User: The target is a DUF3892 domain-containing protein.

Target sequence: MQKGKPKSAYLISGVWRDYGQVTHYAVHELYDPGVSGIRKFSKEKTIELVISSGLPFYTWEWNYDKGHFEMGEAIHAVHDHYLWTTSKNEMRKSLGHLISYSWLPDE

Starting minibinder: NIIIFKFKDPRSAALFLKYSGGPVPYNKNYEQKLSKEERKKLVEKMRKIFEKHGLKLTVEEIEQ

Computed backbone of the complex, before any changes:
């Protein structure tokens, strides 16, 4: 109704960290005509969703030259514990290159 | 009319995403097609939020 079309993917734009460890991800729903606002999901919930949702996940990465986020790399769950990205012939063992949202208010 | 929110840094964009509720375009500037009243309310809301965080809000209105 408000978002009448089904989502086609999820996007992850950033991370929350505590003591150097990722605790949460900023998850967005991709649908026509656009992208939902930030949803703060725990690491565990995000991994569950990657495994079970049946939809692809991509990074949504800030482009400093253009001043907006752009779709980036595909995200996969590894050993049901880790989220890795793949780009061309490379794998990254974490989403550590994403921006930090630890400054962002919870409310 | 179309209102475009422009950001130079990802912190400002993240703040907008948190409080705007979506939807926003992916892969381009954040434009909004809203009624005149909706535009005024959204812009006023965002100006207060950005001022609270010491961030600059840039809004461009394009007449169409």
């Amino acid at each position: 109704m408000q978002k009448g079309k089904p989502k086609s993917a999820y996007l992850i734009s950033g991370v929350w960290r505590d003591y150097g460890q990722v605790t949460h991800y900023a998850v967005h729903e991709l649908y026509d005509p656009g992208v939902s606002g930030i949803r703060k999901f725990s690491k565990e919930k995000t991994i569950e969703l990657v495994i079970s949702s049946g939809l692809p996940f991509y990074t949504w990465e800030w482009n400093y030259d253009k001043g907006h986020f752009e779709m980036g790399e595909a995200i996969h769950a590894v050993h049901d514990h880790y989220l890795w990205t793949t780009s061309k012939n490379e794998m990254r063992k974490s989403l550590g290159h994403l921006i930090s949202y630890s400054w962002l208010p919870d409310e | 009319n179309i209102i475009i929110f422009k950001f130079k840094d990802p912190r400002s964009a993240a703040l907008f995403l948190k409080y705007s509720g979506g939807p926003v375009p992916y892969n381009k500037n954040y434009e909004q097609k809203l009624s005149k009243e909706e535009r005024k309310k959204l812009v006023e809301k965002m100006r207060k939020i950005f001022e609270k965080h010491g961030l600059k809000l840039t809004v461009e209105e394009i007449e169409q």

Expert: All structures here are modeled, so every effect on binding is a prediction rather than a measurement.

User: What does p.Gly22Glu + p.Pro23Arg do to the binder?

Expert: It ranks better and becomes the current lead. Both original loop residues only graze the target, as does the new Glu22, but Arg23 lies against target Tyr31, Gly34 and Val35. Binder Ala14 also gains contact with target Trp103, while binder Tyr26 loses target Val35 and Trp60. Arginine's long side chain plausibly covers this target loop better, though the step cannot separate the two substitutions.

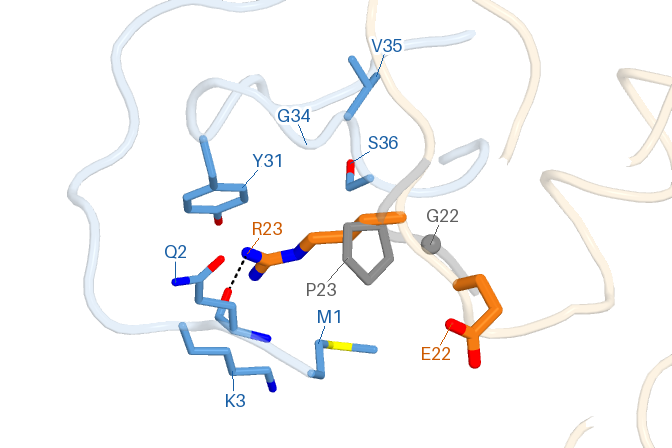
Binder p.Gly22Glu + p.Pro23Arg near target Tyr31, Gly34 and Val35, with old side chains gray, new ones orange and target residues blue. Each close-up shows one of several predicted models, with close polar atoms joined by dashes; some don't hold up in repeat predictions, and the text doesn't count them.

User: What about p.Phe7Met?

Expert: This ranks worse, so Phe7 stays. Either side chain at this loop position rests on target Trp62. Elsewhere, binder Leu17 and Tyr26 gain contacts, but binder Arg23 loses target Gly34 and Val35, and Tyr26 loses its backbone hydrogen bond to target Trp60. Those indirect losses may outweigh the gains.

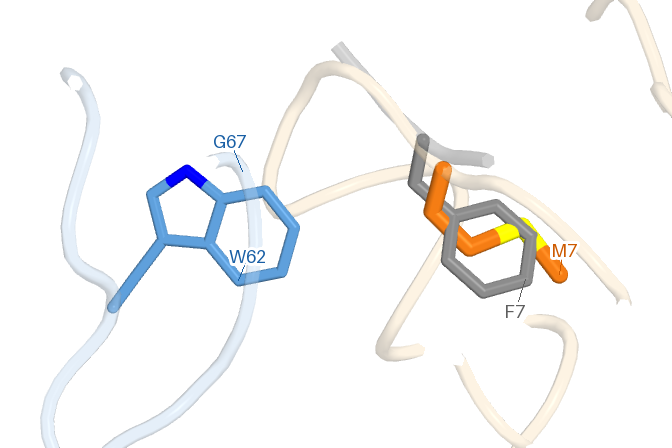
Binder p.Phe7Met beside target Trp62 and Gly67.

User: How does p.Lys18Leu + p.Arg23Pro fare?

Expert: The pair is predicted to be damaging and is dropped. Lys18, in the binder's first helix, touches target Leu104 and hydrogen-bonds to the backbone of target Pro105 and Asp106. Leucine keeps Leu104 and adds target Ile38, but its side chain cannot make those bonds. Binder Pro23 only skims the loop that arginine covers. Either loss could be responsible.

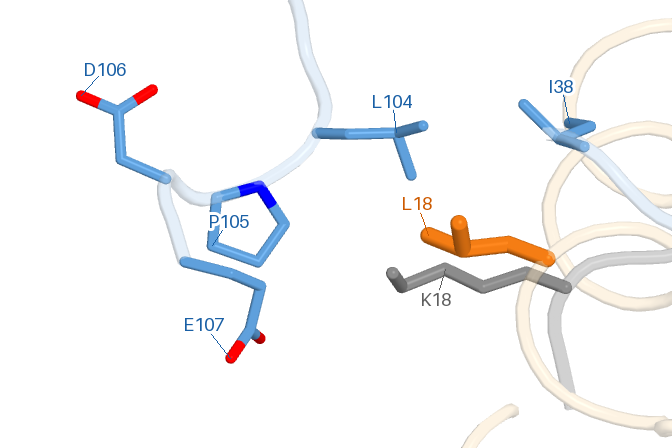
Binder p.Lys18Leu among target Ile38, Leu104, Pro105 and Asp106.

User: And p.Ala13Gly?

Expert: It ranks far worse, and Ala13 is retained. This first-helix alanine sits against target Trp62, whereas the variant has no reliable modeled placement. Glycine removes the contacting methyl group and tends to destabilize helices, and both effects may contribute.

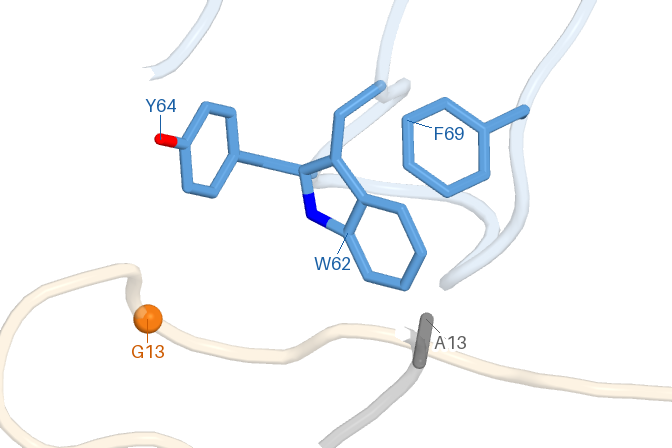
Binder p.Ala13Gly, laid onto the earlier design's pose, near target Trp62, Tyr64 and Phe69.

User: What happens with p.Arg23Phe?

Expert: It is predicted to be strongly damaging. Phenylalanine trades arginine's side-chain contacts for contact with target Trp60 and a backbone hydrogen bond to target Val35. The binder shifts, and despite some new contacts, its Val24 loses both of those same interactions and its Tyr26 leaves target Leu30. The ring seems to draw the loop into a poorer arrangement, so Arg23 stays.

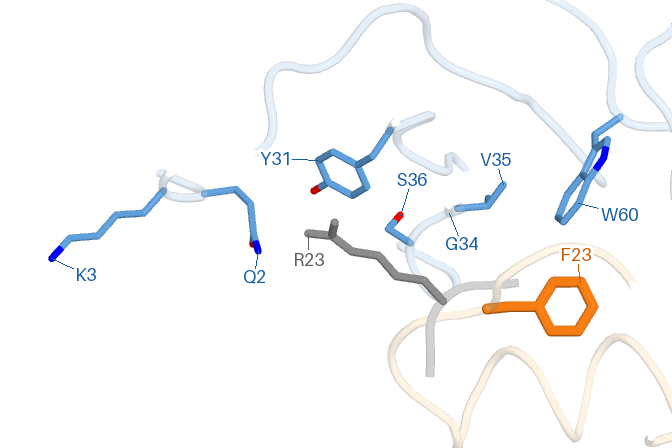
Binder p.Arg23Phe with target Tyr31, Gly34, Val35 and Trp60.

User: How about p.His53Val?

Expert: The variant ranks worse and is set aside. His53, in the binder's second helix, brushes target Trp103 and Pro105, while valine brushes only Pro105. Binder Lys18 also loses its hydrogen bond to the Pro105 backbone. That loss, or valine's weak preference for helices, could explain the result.

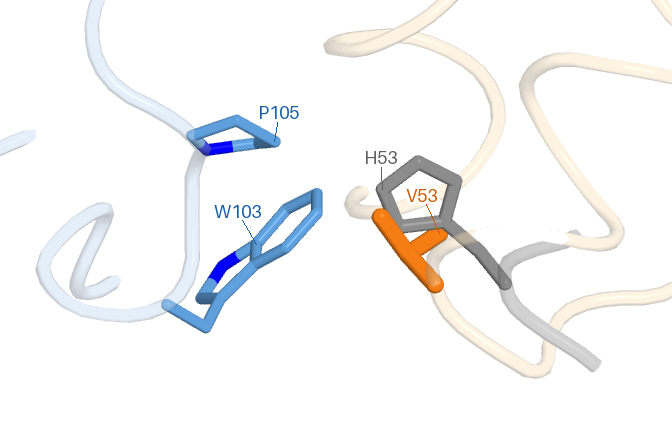
Binder p.His53Val next to target Trp103 and Pro105.

User: What comes of p.Asp9Asn + p.Glu22Pro?

Expert: Together they rank worse, leaving the current lead unchanged. Both loop positions remain peripheral: residue 9 stays near target Trp62, and residue 22 goes from grazing target Val35 to grazing Ser36 and Gly37. However, binder Arg23 loses target Gly34 and Val35, and binder Ala14 loses target Trp103. Proline may constrain the neighboring arginine, but its effect is not isolated.

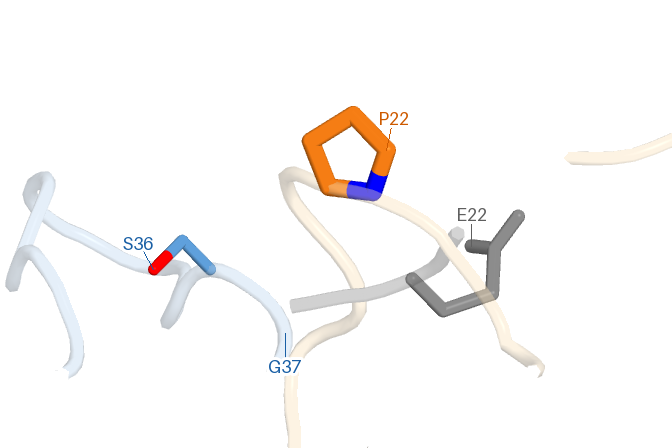
Binder p.Glu22Pro near target Ser36 and Gly37, with the old binder laid onto the new pose.

User: Where does p.Arg23Tyr rank?

Expert: Worse than the current lead, so it is not kept. Tyrosine retains target Tyr31 and Gly34 and reaches Gln2, but gives up Val35. Binder Ala14 and Val24 also lose target Trp103 and Trp60, respectively. A rigid ring may follow this surface less well than a flexible chain.

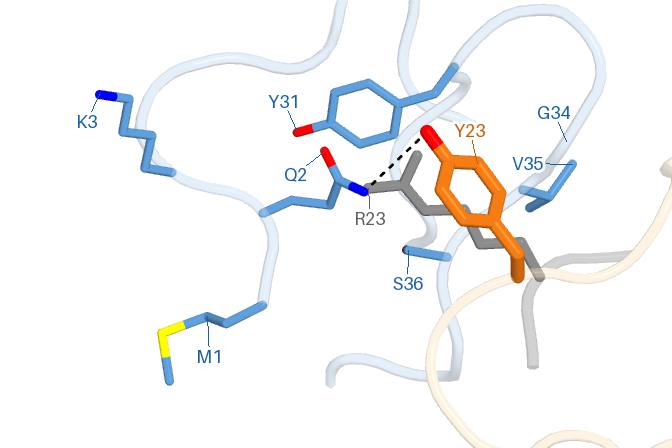
Binder p.Arg23Tyr with target Gln2, Tyr31, Gly34 and Val35.

User: And p.Phe7Gly + p.Lys28Pro?

Expert: This step ranks far worse and is discarded. In the current lead, binder Phe7 leans on target Trp62, and binder Lys28 lightly touches target His68 and Phe69. The variant cannot be placed with confidence, so its contacts are unknown. Losing the ring or altering the flexibility of either loop could be the cause.

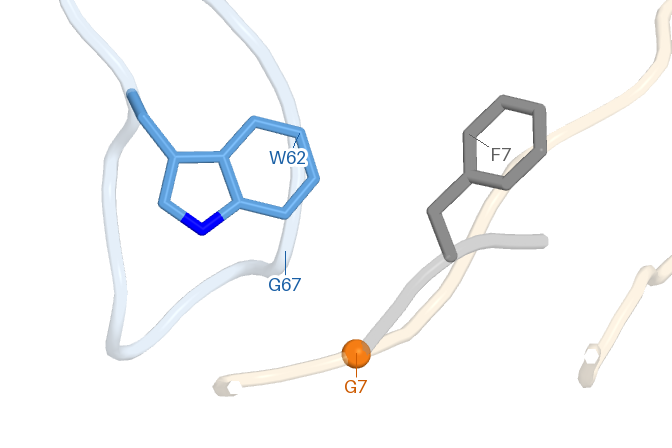
Binder p.Phe7Gly beside target Trp62 and Gly67.

User: What does p.Phe7Leu do?

Expert: It is predicted to be damaging, and Phe7 remains. Leucine only skims target Trp62 and Gly67, and binder Arg23 again loses target Gly34 and Val35. New contacts from binder Ala13 to target Phe69 and binder Tyr26 to target Trp60 apparently do not compensate.

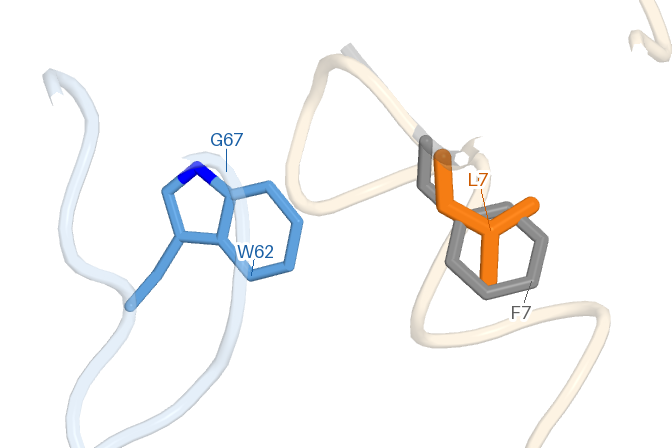
Binder p.Phe7Leu beside target Trp62 and Gly67.

User: How does p.Pro10Trp compare?

Expert: It ranks worse and is not adopted. Pro10, in the binder's first helix, nestles against target Trp62, Tyr64 and Ile99. Tryptophan keeps these and adds target Trp103, which now meets binder Leu55 and loses binder Ala14. The bulky ring may disturb how the helix sits, even while touching more of the target.

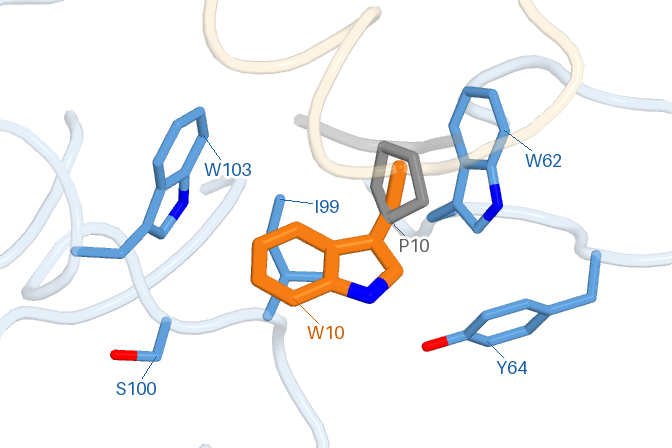
Binder p.Pro10Trp among target Trp62, Tyr64, Ile99 and Trp103.

User: What about p.Tyr30Phe?

Expert: This is predicted to be advantageous and joins the current lead. Binder Tyr30, in a loop, has no consistent contact with the target, whereas phenylalanine settles against target Trp60 and Phe69. Removing the hydroxyl probably lets the ring enter this aromatic patch without the cost of burying a polar group.

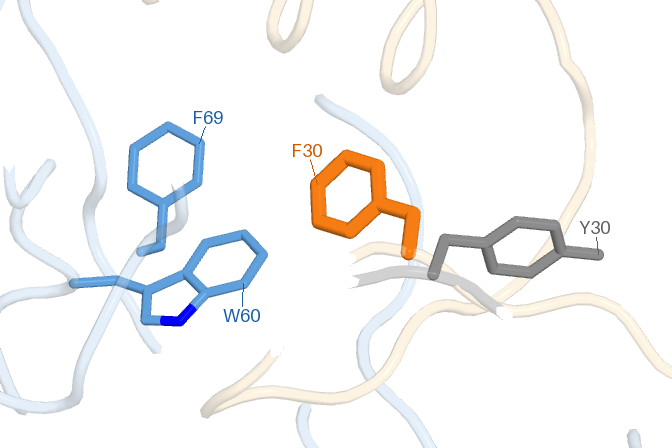
Binder p.Tyr30Phe next to target Trp60 and Phe69.

User: And p.Leu15Phe?

Expert: It ranks far worse, so Leu15 stays. This first-helix leucine lies against target Trp103, and phenylalanine reaches target Leu104 and Pro105 as well. The contacts do not explain the drop, although the ring's shape may suit the site poorly.

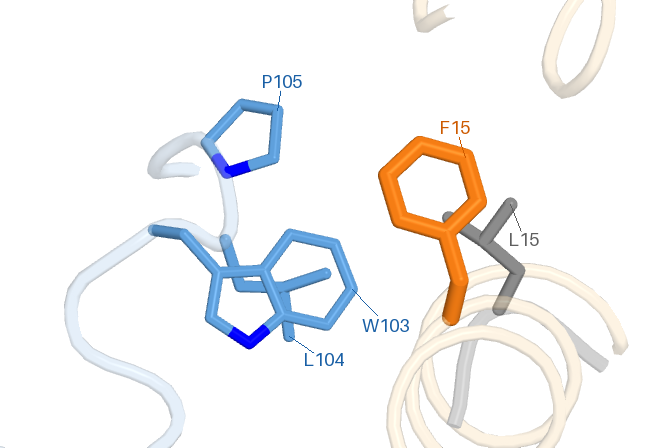
Binder p.Leu15Phe with target Trp103, Leu104 and Pro105.

User: What does p.Phe7Met do in the current lead?

Expert: Now it ranks better and is carried forward. Methionine loosens the contact with target Trp62 and grazes Gly67, while binder Leu17 gains contact with target His28 and a backbone hydrogen bond with target Ile38. The only sequence difference from the earlier attempt is binder Phe30, so the effect depends on that background. Perhaps Phe30 steadies the interface enough for the helix to adjust favorably.

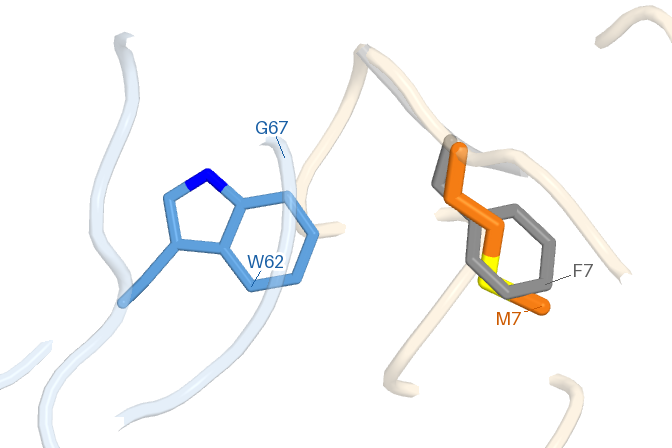
Binder p.Phe7Met near target Trp62 and Gly67.

User: How does p.Arg23Pro + p.Lys28Glu fare?

Expert: The combination is predicted to be strongly damaging and is dropped. Proline only brushes target Tyr31, Gly34 and Val35, and glutamate loses lysine's faint contact with target His68 and Phe69. Despite some gains elsewhere, binder Leu17 loses its bond to target Ile38, and binder Ala14 and Val24 lose target Trp103 and Trp60. Weaker loop packing is a plausible cause, but neither substitution is tested alone.

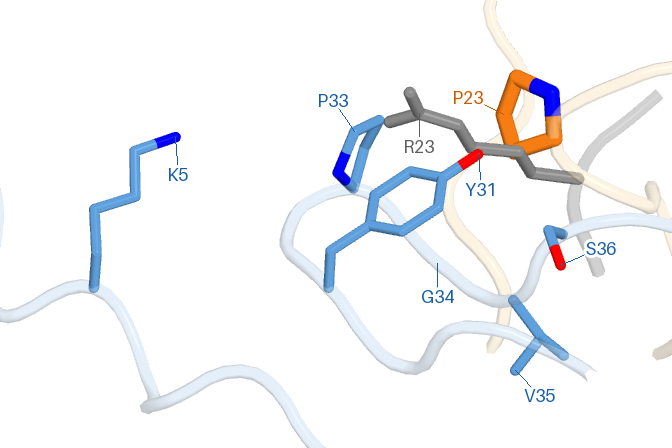
Binder p.Arg23Pro with target Tyr31, Gly34 and Val35.

User: What happens with p.Pro10Leu?

Expert: It ranks far worse, and Pro10 is kept. Proline fits against target Trp62 and Tyr64 in the current lead, while the leucine variant yields no trustworthy pose. Together with the tryptophan result, this suggests that proline's compact shape or fixed backbone matters more than hydrophobic bulk.

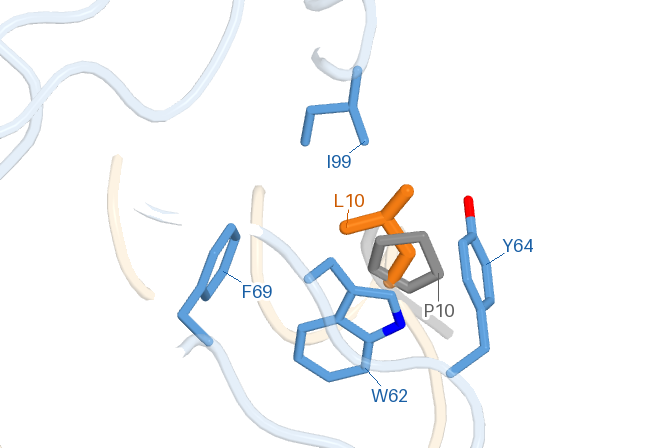
Binder p.Pro10Leu among target Trp62, Tyr64, Phe69 and Ile99.

User: How about p.Leu15Ser?

Expert: The prediction is strongly damaging, so the current lead stands. Small, polar serine hardly reaches target Trp103, probably leaving exposed a surface that leucine covers. Binder Leu17 also loses its bond to target Ile38, and binder Phe30 loses target Phe69.

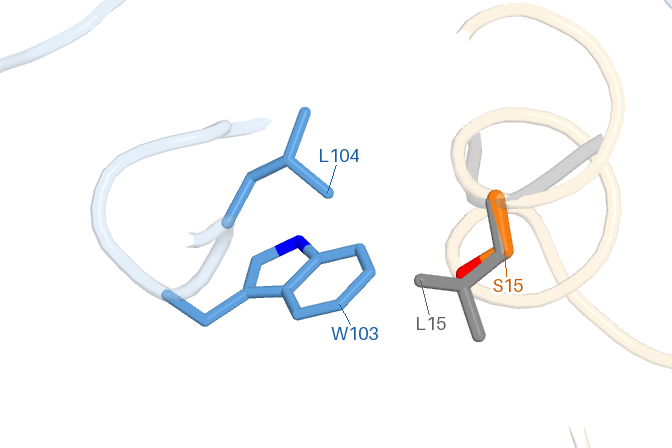
Binder p.Leu15Ser beside target Trp103 and Leu104.

User: And p.Arg23Gln?

Expert: It is predicted to be tolerated, ranking about the same, and Arg23 stays. Glutamine loses target Tyr31 but keeps Gly34 and Val35, while binder Lys18 gains a hydrogen bond to the backbone of target Asp106. This suggests that a flexible chain lying along Gly34 and Val35 matters more than positive charge.

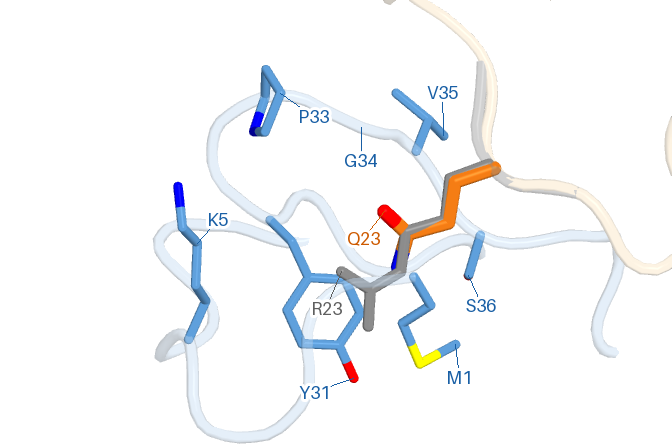
Binder p.Arg23Gln with target Tyr31, Gly34 and Val35.

User: What does p.Asp9Glu do?

Expert: The ranking is essentially unchanged, and Asp9 is retained. Either acidic loop residue only grazes target Trp62, although binder Met7 sits closer against that ring in the variant. There appears to be room for the extra methylene at this edge of the interface.

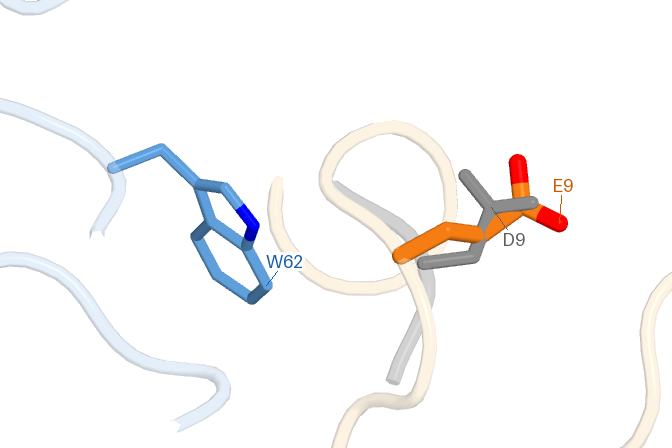
Binder p.Asp9Glu beside target Trp62.

User: Which design ranks best overall?

Expert: The one carrying p.Phe7Met + p.Gly22Glu + p.Pro23Arg + p.Tyr30Phe. It ranks far better than the start, and its interface is predicted with confidence.

Final sequence: NIIIFKMKDPRSAALFLKYSGERVPYNKNFEQKLSKEERKKLVEKMRKIFEKHGLKLTVEEIEQ

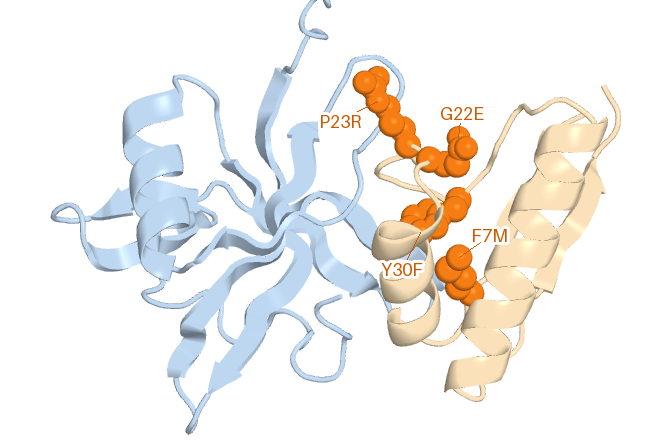
The whole final complex, with the target pale blue, the binder pale orange and side chains that differ from the start as orange spheres.

User: What does this target want from a binder?

Expert: The predictions favor a helix fitted closely to the target's aromatic surface. That means compact binder Pro10 and Ala13 against target Trp62, and binder Ala14 and Leu15 against target Trp103. Binder Leu17 spans target His28, Ile38, Trp60 and Phe69, and binder Lys18 hydrogen-bonds to the backbone of target Pro105. The roles of Ala14, Leu17 and Lys18 are inferred from contacts, since none is changed alone.

In the binder's following loop, the predictions favor a flexible arginine or glutamine at position 23 along target Gly34 and Val35, a backbone hydrogen bond from binder Val24 to target Val35, and phenylalanine at position 30 against target Trp60 and Phe69. Binder Met7 is favored only with Phe30 present.

They disfavor bulky residues at binder position 10, glycine at 13, phenylalanine or serine at 15, aromatic rings at 23 and valine at 53. Proline at 22, 23 or 28 is also suspect, though those substitutions occur only in pairs. Fit appears to matter more than added contact, since larger side chains at positions 10 and 15 can touch more of the target and still rank worse.